Side-chain replacements in a minibinder against thioredoxin

Target, thioredoxin: MSLIGEKPAAPASGKSDHIKDGSDATFMADVIEASKTQPVIVDFWATWCGPCRQLTPTIEKVVNAANGAVKLVKIDVDANPAFAGQLRVQSIPTVYAFVDGRPVDAFQGALPESQVKAFVEKLAKAGGGESPLDELIALGKESLEIGDVGGAAQAFAQALQTDPTNVKALGGMARAYVMGGDLEGAAEVVAMAPADAKDPDLDAARAALALAQEAPSETAAFEQRLAADPDDHEARFELAKALAGAGRLQAAADHLLTIIARDRAWNDEAARKQLLTVFEAAGPTSEVAKQGRRKLSSILFS

Starting binder, 78 residues: MTLEELKKFNDEEEIKLAEKFIFLRKELYKFQVRMMKKKRKENPDDPKLSKSAIKSFIKKNEKELKKMEELVEKLKKQ

The two are predicted to dock like this:
Amino acid sequence: MSLIGEKPAAPASGKSDHIKDGSDATFMADVIEASKTQPVIVDFWATWCGPCRQLTPTIEKVVNAANGAVKLVKIDVDANPAFAGQLRVQSIPTVYAFVDGRPVDAFQGALPESQVKAFVEKLAKAGGGESPLDELIALGKESLEIGDVGGAAQAFAQALQTDPTNVKALGGMARAYVMGGDLEGAAEVVAMAPADAKDPDLDAARAALALAQEAPSETAAFEQRLAADPDDHEARFELAKALAGAGRLQAAADHLLTIIARDRAWNDEAARKQLLTVFEAAGPTSEVAKQGRRKLSSILFS
Amino acid sequence: MTLEELKKFNDEEEIKLAEKFIFLRKELYKFQVRMMKKKRKENPDDPKLSKSAIKSFIKKNEKELKKMEELVEKLKKQ
Repeated sequence: MSLIGEKPAAPASGKSDHIKDGSDATFMADVIEASKTQPVIVDFWATWCGPCRQLTPTIEKVVNAANGAVKLVKIDVDANPAFAGQLRVQSIPTVYAFVDGRPVDAFQGALPESQVKAFVEKLAKAGGGESPLDELIALGKESLEIGDVGGAAQAFAQALQTDPTNVKALGGMARAYVMGGDLEGAAEVVAMAPADAKDPDLDAARAALALAQEAPSETAAFEQRLAADPDDHEARFELAKALAGAGRLQAAADHLLTIIARDRAWNDEAARKQLLTVFEAAGPTSEVAKQGRRKLSSILFS
Repeated sequence: MTLEELKKFNDEEEIKLAEKFIFLRKELYKFQVRMMKKKRKENPDDPKLSKSAIKSFIKKNEKELKKMEELVEKLKKQ
């Protein structure tokens, strides 16, 4: 049949073992869960979409030629708006690629067959339920950046299944534990790394553990002393240690900077030394470290 | 789905659906960050892809996700 605009949506045609019409009801099973064992391509389309008439047969051809390396799920957005909405599908056709329950690639608009083939071949390399080690580490770090501690831990755990001694993955996992408040878990992960291993996340986790270990258990007496004498540097220092051990790094840094500004040499520069550990625990690119280093420089070189 | 739509969820099945939507939104934001970083390598001088622009995008989406998570936790306690 050579008709222009022929639709692949007919139930008895356009389907194969690798191609399915999906829905909002089946999206989790057909896309998210299925992508954990085999890459899944999602084609968001509608009957009124002219470019979809060119793209859909092309994708079907390429997927069928891939001999089961990937699956295709076609979703009519008029009948199934929910997951299209959650994926911010604003124009059609929009195509997503999923691996391990996650979007890993996408494109919009009709593409020539050669570009669709390249898209599918790239995806097939990621298939088999394994992500490249470097991508898992990047995913974990990106998850930490947006505060998704659980997603970060999951990504780093997968990386550690591939390479249990990977220092970047160990450091990332330890930081995820610290951010989640599980200091015992952080200590266990840090212990798996070589003592001389160098990695910013591992160093941050080690610094956080050290701050927690040095924190006083009670602060009331120090708070009373500081209220009575704002220049009681020892009380302020102990309060800063308690704050740092509780993960309140900005508040701890502010107290330590106050000591340094009022008495730079106090207790053999103990406040400055502690402040550097607080910066390390916060991370070198953190606002705590960036702003704190600017304030410290202003105090020291004014 | 909007925060107002989430507030209307009142049963276990609707709450489970909302959790699936939050999961997918998290994965979308992480994917978008990966794409911005990849495009930055191709266009290092594009101000829309600067390190500060990406950081701002991350901060905005972190706030949105936290609000959605807090709302779902409230619904689970009802």

The binder's first helix lies across a site that includes the target's helical residues Met28, Phe83, Gln86 and Leu87, the loop residue Arg88, and strand residues Tyr96 and Arg102 through Ala106. Its second helix also reaches Arg88. All structures and binding effects here are computational predictions, not experimental measurements. Each variant carries replacements in the binder and is compared with the template, the best design up to that point.

1. E27L gives a large predicted loss. In the template, Glu27 on the first helix rests against the target's Arg102 and Pro103 and forms a salt bridge with Arg102. Leucine cannot pair with that charge, which may contribute, but the variant has no reliable pose to inspect.

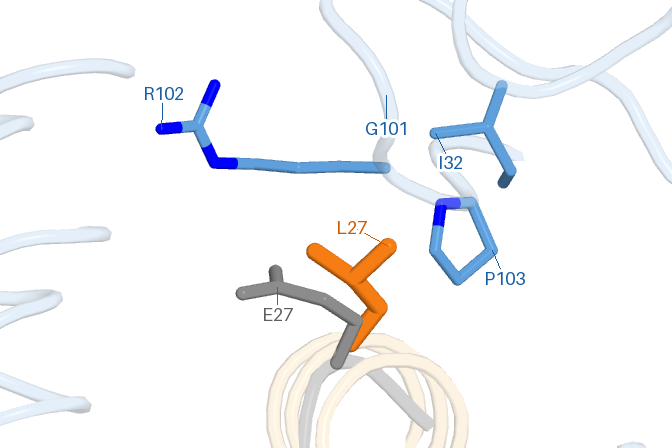
E27L laid onto the template's pose near target Ile32, Gly101, Arg102 and Pro103, with the old side chain gray, the new one orange and target residues blue. Each close-up shows one of several predicted models, with close polar atoms joined by dashes; only those that persist from model to model count as bonds in the text.

2. L17M brings a predicted gain and becomes the template. Leu17, on the first helix, has no stable contact, whereas methionine just reaches the target's Phe83. Its longer, flexible side chain plausibly suits an aromatic neighbor, though so faint a contact is only a partial explanation.

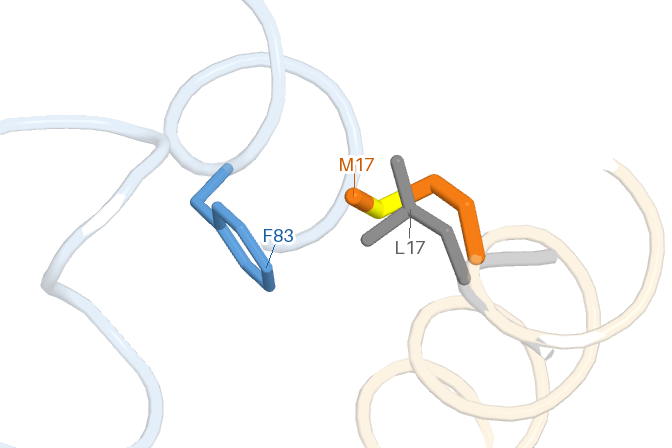
L17M beside target Phe83, with the old binder laid onto the new pose.

3. With E27I, the predicted loss is large. Glu27 still lies against the target's Arg102 in this template, though without the salt bridge, and the isoleucine variant cannot be placed with confidence. Both hydrophobic replacements fare badly, suggesting that this spot prefers a polar or acidic group even without a formed ion pair.

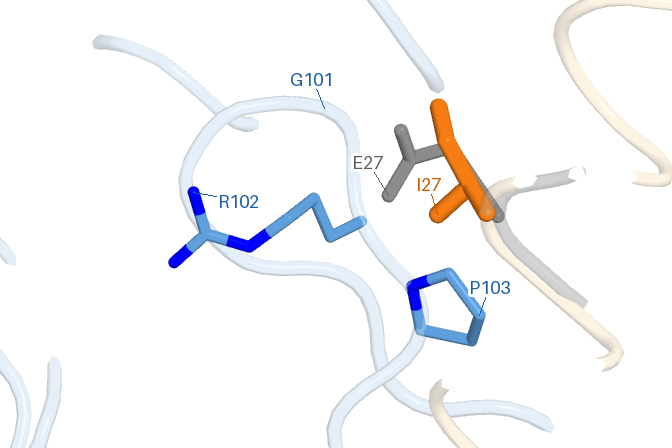
E27I laid onto the template's pose near target Gly101, Arg102 and Pro103.

4. R34Y leads to a predicted loss. Arg34, on the first helix, touches the target's Leu139 and hydrogen-bonds to the backbone of its Pro103. Tyrosine keeps only the Leu139 contact, so the cost probably lies in the bond that arginine's long reach allows.

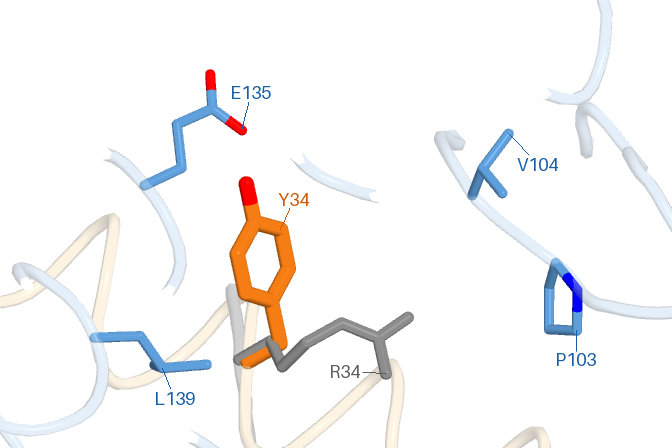
R34Y with target Pro103, Val104, Glu135 and Leu139.

5. K41M leaves predicted binding essentially unchanged, and the template stays. Lys41, on the first helix, grazes the target's Glu142, while methionine settles against Ala138 and Glu142. Elsewhere, binder Arg25 loses its hydrogen bond to target Gln86, which may offset the added packing.

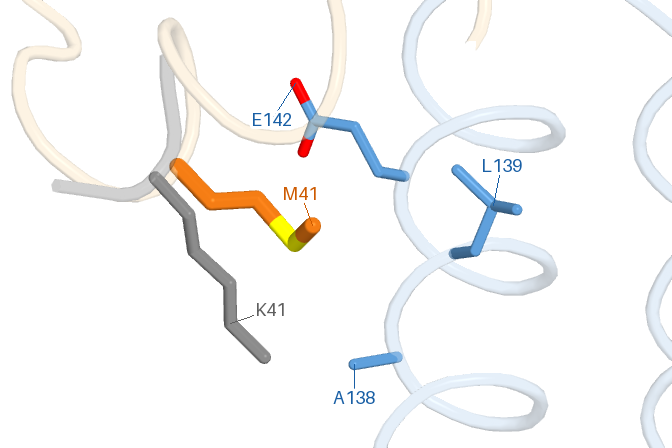
K41M with target Ala138, Leu139 and Glu142.

6. F31V causes a large predicted loss. The ring of Phe31, on the first helix, covers the target's Tyr96 and the strand from Pro103 to Ala106. With valine, no dependable pose emerges; it is probably too small to cover this broad surface.

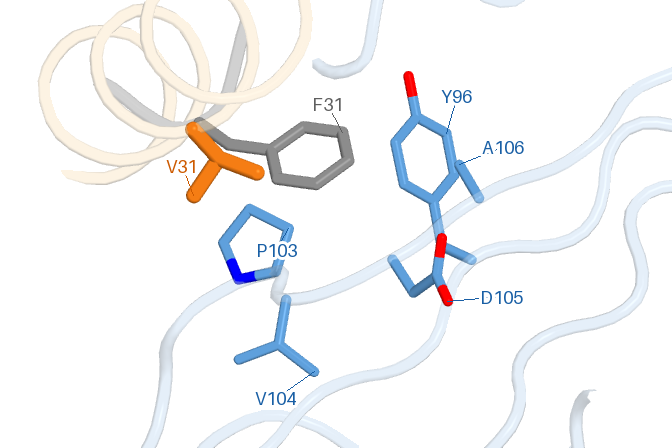
F31V laid onto the template's pose at target Tyr96 and Pro103 through Ala106.

7. For R40L + I54M, the prediction is a large loss. Arg40 on the first helix forms a salt bridge with the target's Glu142, and Ile54 on the second lies against its Ile146. The pair removes a charge and reshapes a hydrophobic contact, but the variant's pose is uncertain and neither replacement can be singled out.

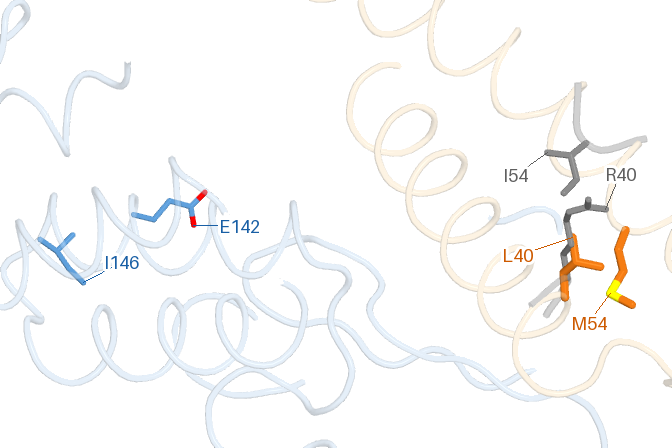
R40L + I54M with target Glu142 and Ile146.

8. E27Q + I58F produces a large predicted loss. In the template, Glu27 meets the target's Arg102, and Ile58 on the second helix meets its Asp148. Glutamine keeps glutamate's shape without its charge, while phenylalanine adds bulk. Either could explain the lack of a reliable pose, so this does not establish that position 27 needs a charge.

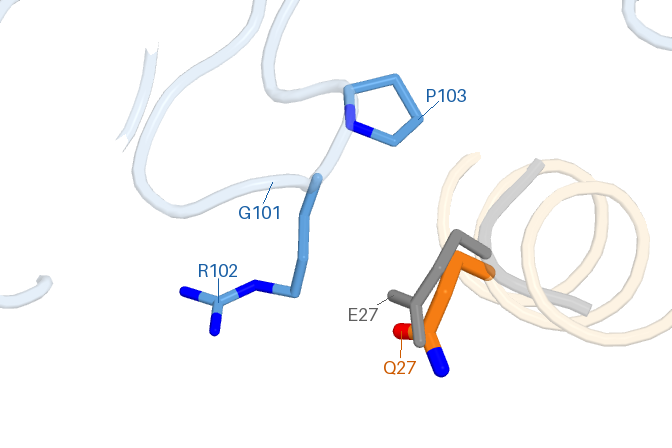
E27Q laid onto the template's pose near target Gly101, Arg102 and Pro103.

9. F31R results in a large predicted loss. Arginine is long, but it puts a charge where Phe31 spreads over the target's Tyr96 and Pro103 through Ala106, and the binder again finds no convincing placement. Together with F31V, this points to a need for both size and nonpolar surface.

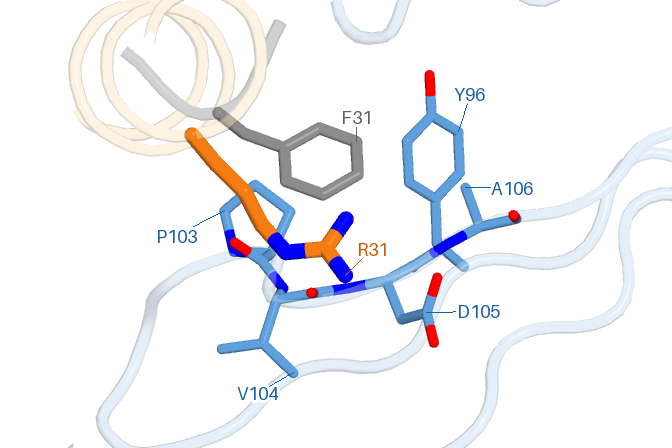
F31R laid onto the template's pose at target Tyr96 and Pro103 through Ala106.

10. A predicted loss follows M17I + E64Y. Met17's light touch on the target's Phe83 disappears, as does the salt bridge from Glu64 on the second helix to target Arg88. Neither new side chain finds a lasting partner, and binder Arg25 loses its hydrogen bond to target Gln86. Any of these changes could contribute.

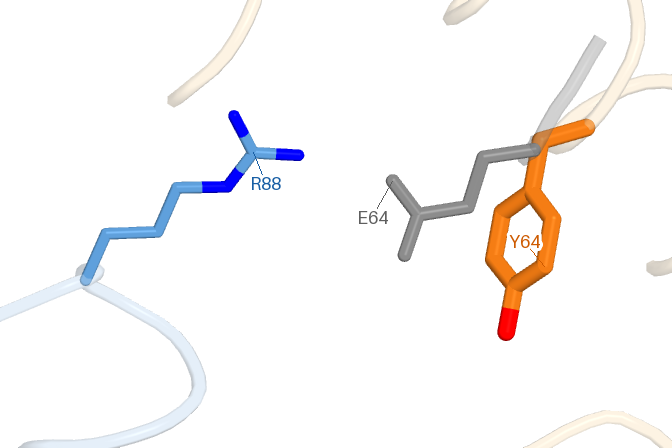
E64Y beside target Arg88.

11. I54H shows a large predicted loss. Ile54 makes a hydrophobic contact with the target's Ile146, and histidine leaves the pose unresolved. A polar ring probably suits this spot poorly. Methionine also appears here in a losing variant, so isoleucine's shape may matter too, though that replacement is not tested alone.

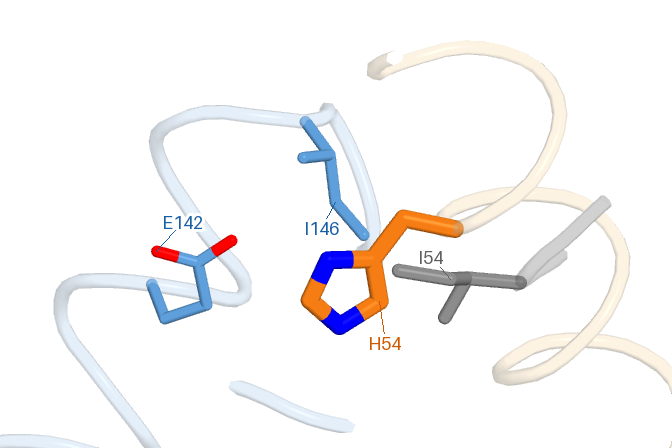
I54H with target Glu142 and Ile146.

12. F23Y yields a predicted gain and is carried forward. Phe23, on the first helix, only brushes the target's Ile32 and Gly101. Tyrosine hydrogen-bonds to the backbone of Gly101, in a loop. The likely benefit is that it keeps the ring while adding a hydroxyl within reach of a polar partner.

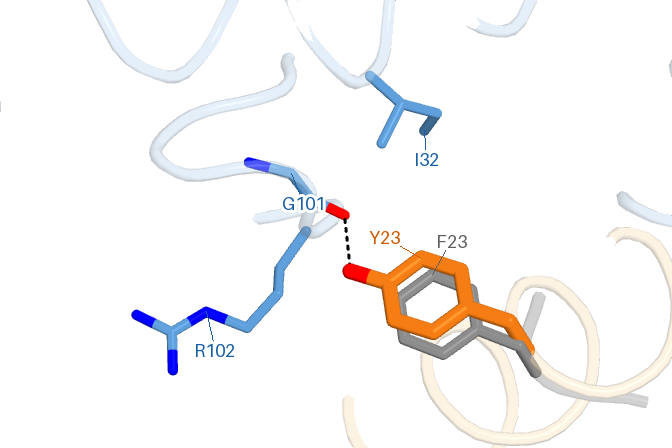
F23Y with target Ile32, Gly101 and Arg102.

13. K20G + L24V gives a predicted gain, and both replacements enter the template. On the first helix, Lys20 lies against the target's Met28, whereas glycine only skims Met28 and Phe83. Valine at position 24 keeps leucine's contacts with target Phe27, Phe83 and Leu87 but trades Phe98 for Ile32.

The pose shifts: binder Met17 now rests fully against target Phe83, and binder Tyr23 against target Met28 and Ile32. Farther along, binder Arg34 leaves target Leu139, and binder Lys37 loses its contact with target Glu142 and its hydrogen bond to Ser143. Smaller side chains may let the helix sit better on the hydrophobic patch, but the credit belongs to the pair.

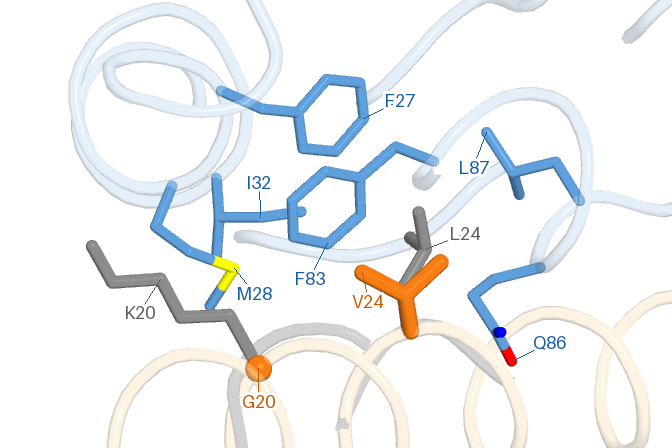
K20G + L24V with target Phe27, Met28, Ile32, Phe83, Gln86 and Leu87, the old binder laid onto the new pose.

14. L65I is predicted to be about neutral and is not kept. Leu65, on the second helix, touches the target's Ile146; isoleucine has no stable contact. Binder Lys37 regains target Glu142, while binder Val24 leaves target Ile32, binder Lys26 leaves target Asp148, and binder Arg25 loses its bond to the target's Gln86 backbone. The contacts do not explain why this costs so little.

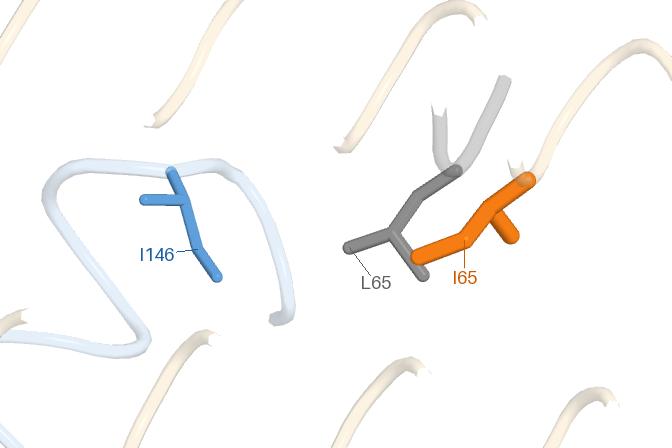
L65I beside target Ile146.

15. Y29F makes no real predicted difference, so the template stands. Either ring at this first-helix position lies against the target's Ile146, suggesting that the hydroxyl adds little here.

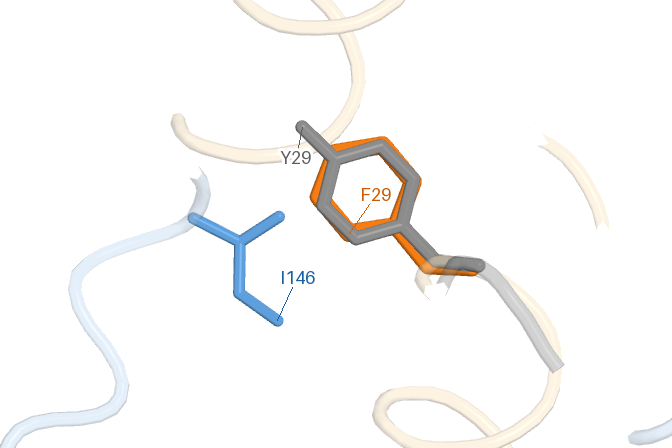
Y29F beside target Ile146.

16. With S56A, there is neither a predicted gain nor a loss, and serine stays. Neither side chain at this second-helix position has a stable target contact, which fits the lack of effect.

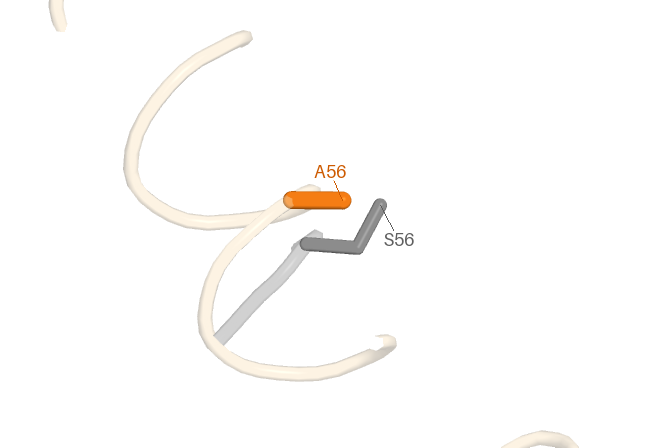
S56A, with no target residue close enough to be drawn.

17. L28V brings a predicted loss. Leu28, on the first helix, reaches the target's Leu87, Arg88 and Tyr96, while the shorter valine keeps only Leu87. Binder Phe31 picks up target Tyr96, but binder Tyr23 leaves target Met28 and binder Arg25 loses its bond to the target's Gln86 backbone. Valine probably underfills this space.

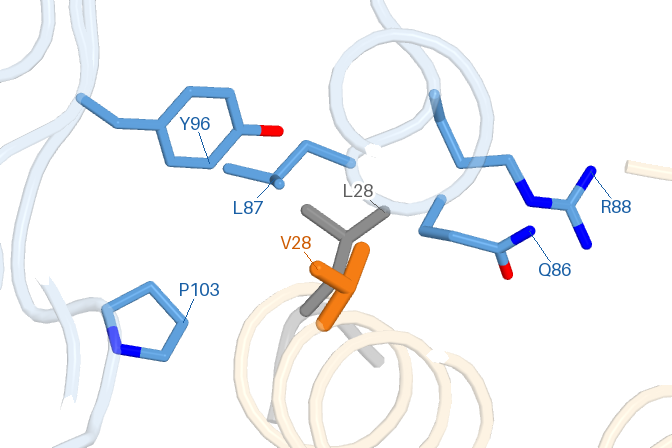
L28V with target Gln86, Leu87, Arg88, Tyr96 and Pro103.

The best design is variant 13, which carries L17M + K20G + F23Y + L24V. It shows a large predicted gain over the starting binder, and its interface is modelled with confidence.

Final binder: MTLEELKKFNDEEEIKMAEGFIYVRKELYKFQVRMMKKKRKENPDDPKLSKSAIKSFIKKNEKELKKMEELVEKLKKQ

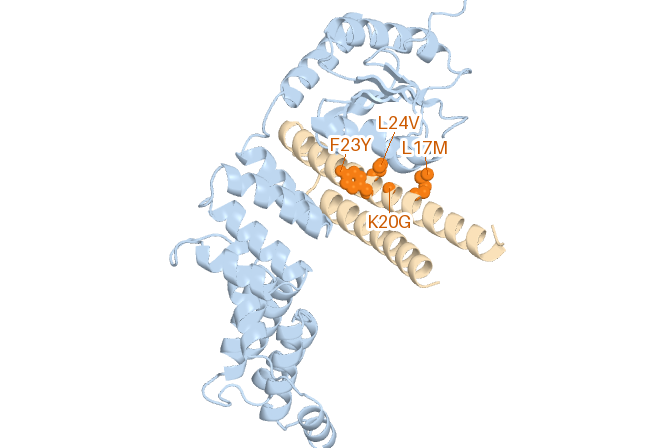
The whole final complex, with the target pale blue, the binder pale orange and the side chains that differ from the start as orange spheres.

The predictions favor a binder whose first helix covers the target's hydrophobic patch and neighboring strands. That means a large nonpolar ring at binder position 31 over target Pro103 through Ala106, leucine at 28 reaching target Leu87 and Tyr96, and methionine at 17 near target Phe83. Small residues at binder positions 20 and 24 are favored as a pair, and isoleucine is best retained at 54.

Around this core, the predictions favor polar groups with specific partners: binder Tyr23 and Arg34 bonding to the target backbone at Gly101 and Pro103, and binder Glu27 beside target Arg102. The salt bridge from binder Glu64 to target Arg88 looks worth keeping, though it is not tested alone. Binder positions 29, 41, 56 and 65 tolerate the replacements tried. The changes to avoid are a small or charged side chain at 31, a shorter one at 28, an aliphatic one at 27, a polar ring at 54, and losing the backbone hydrogen bond from 34.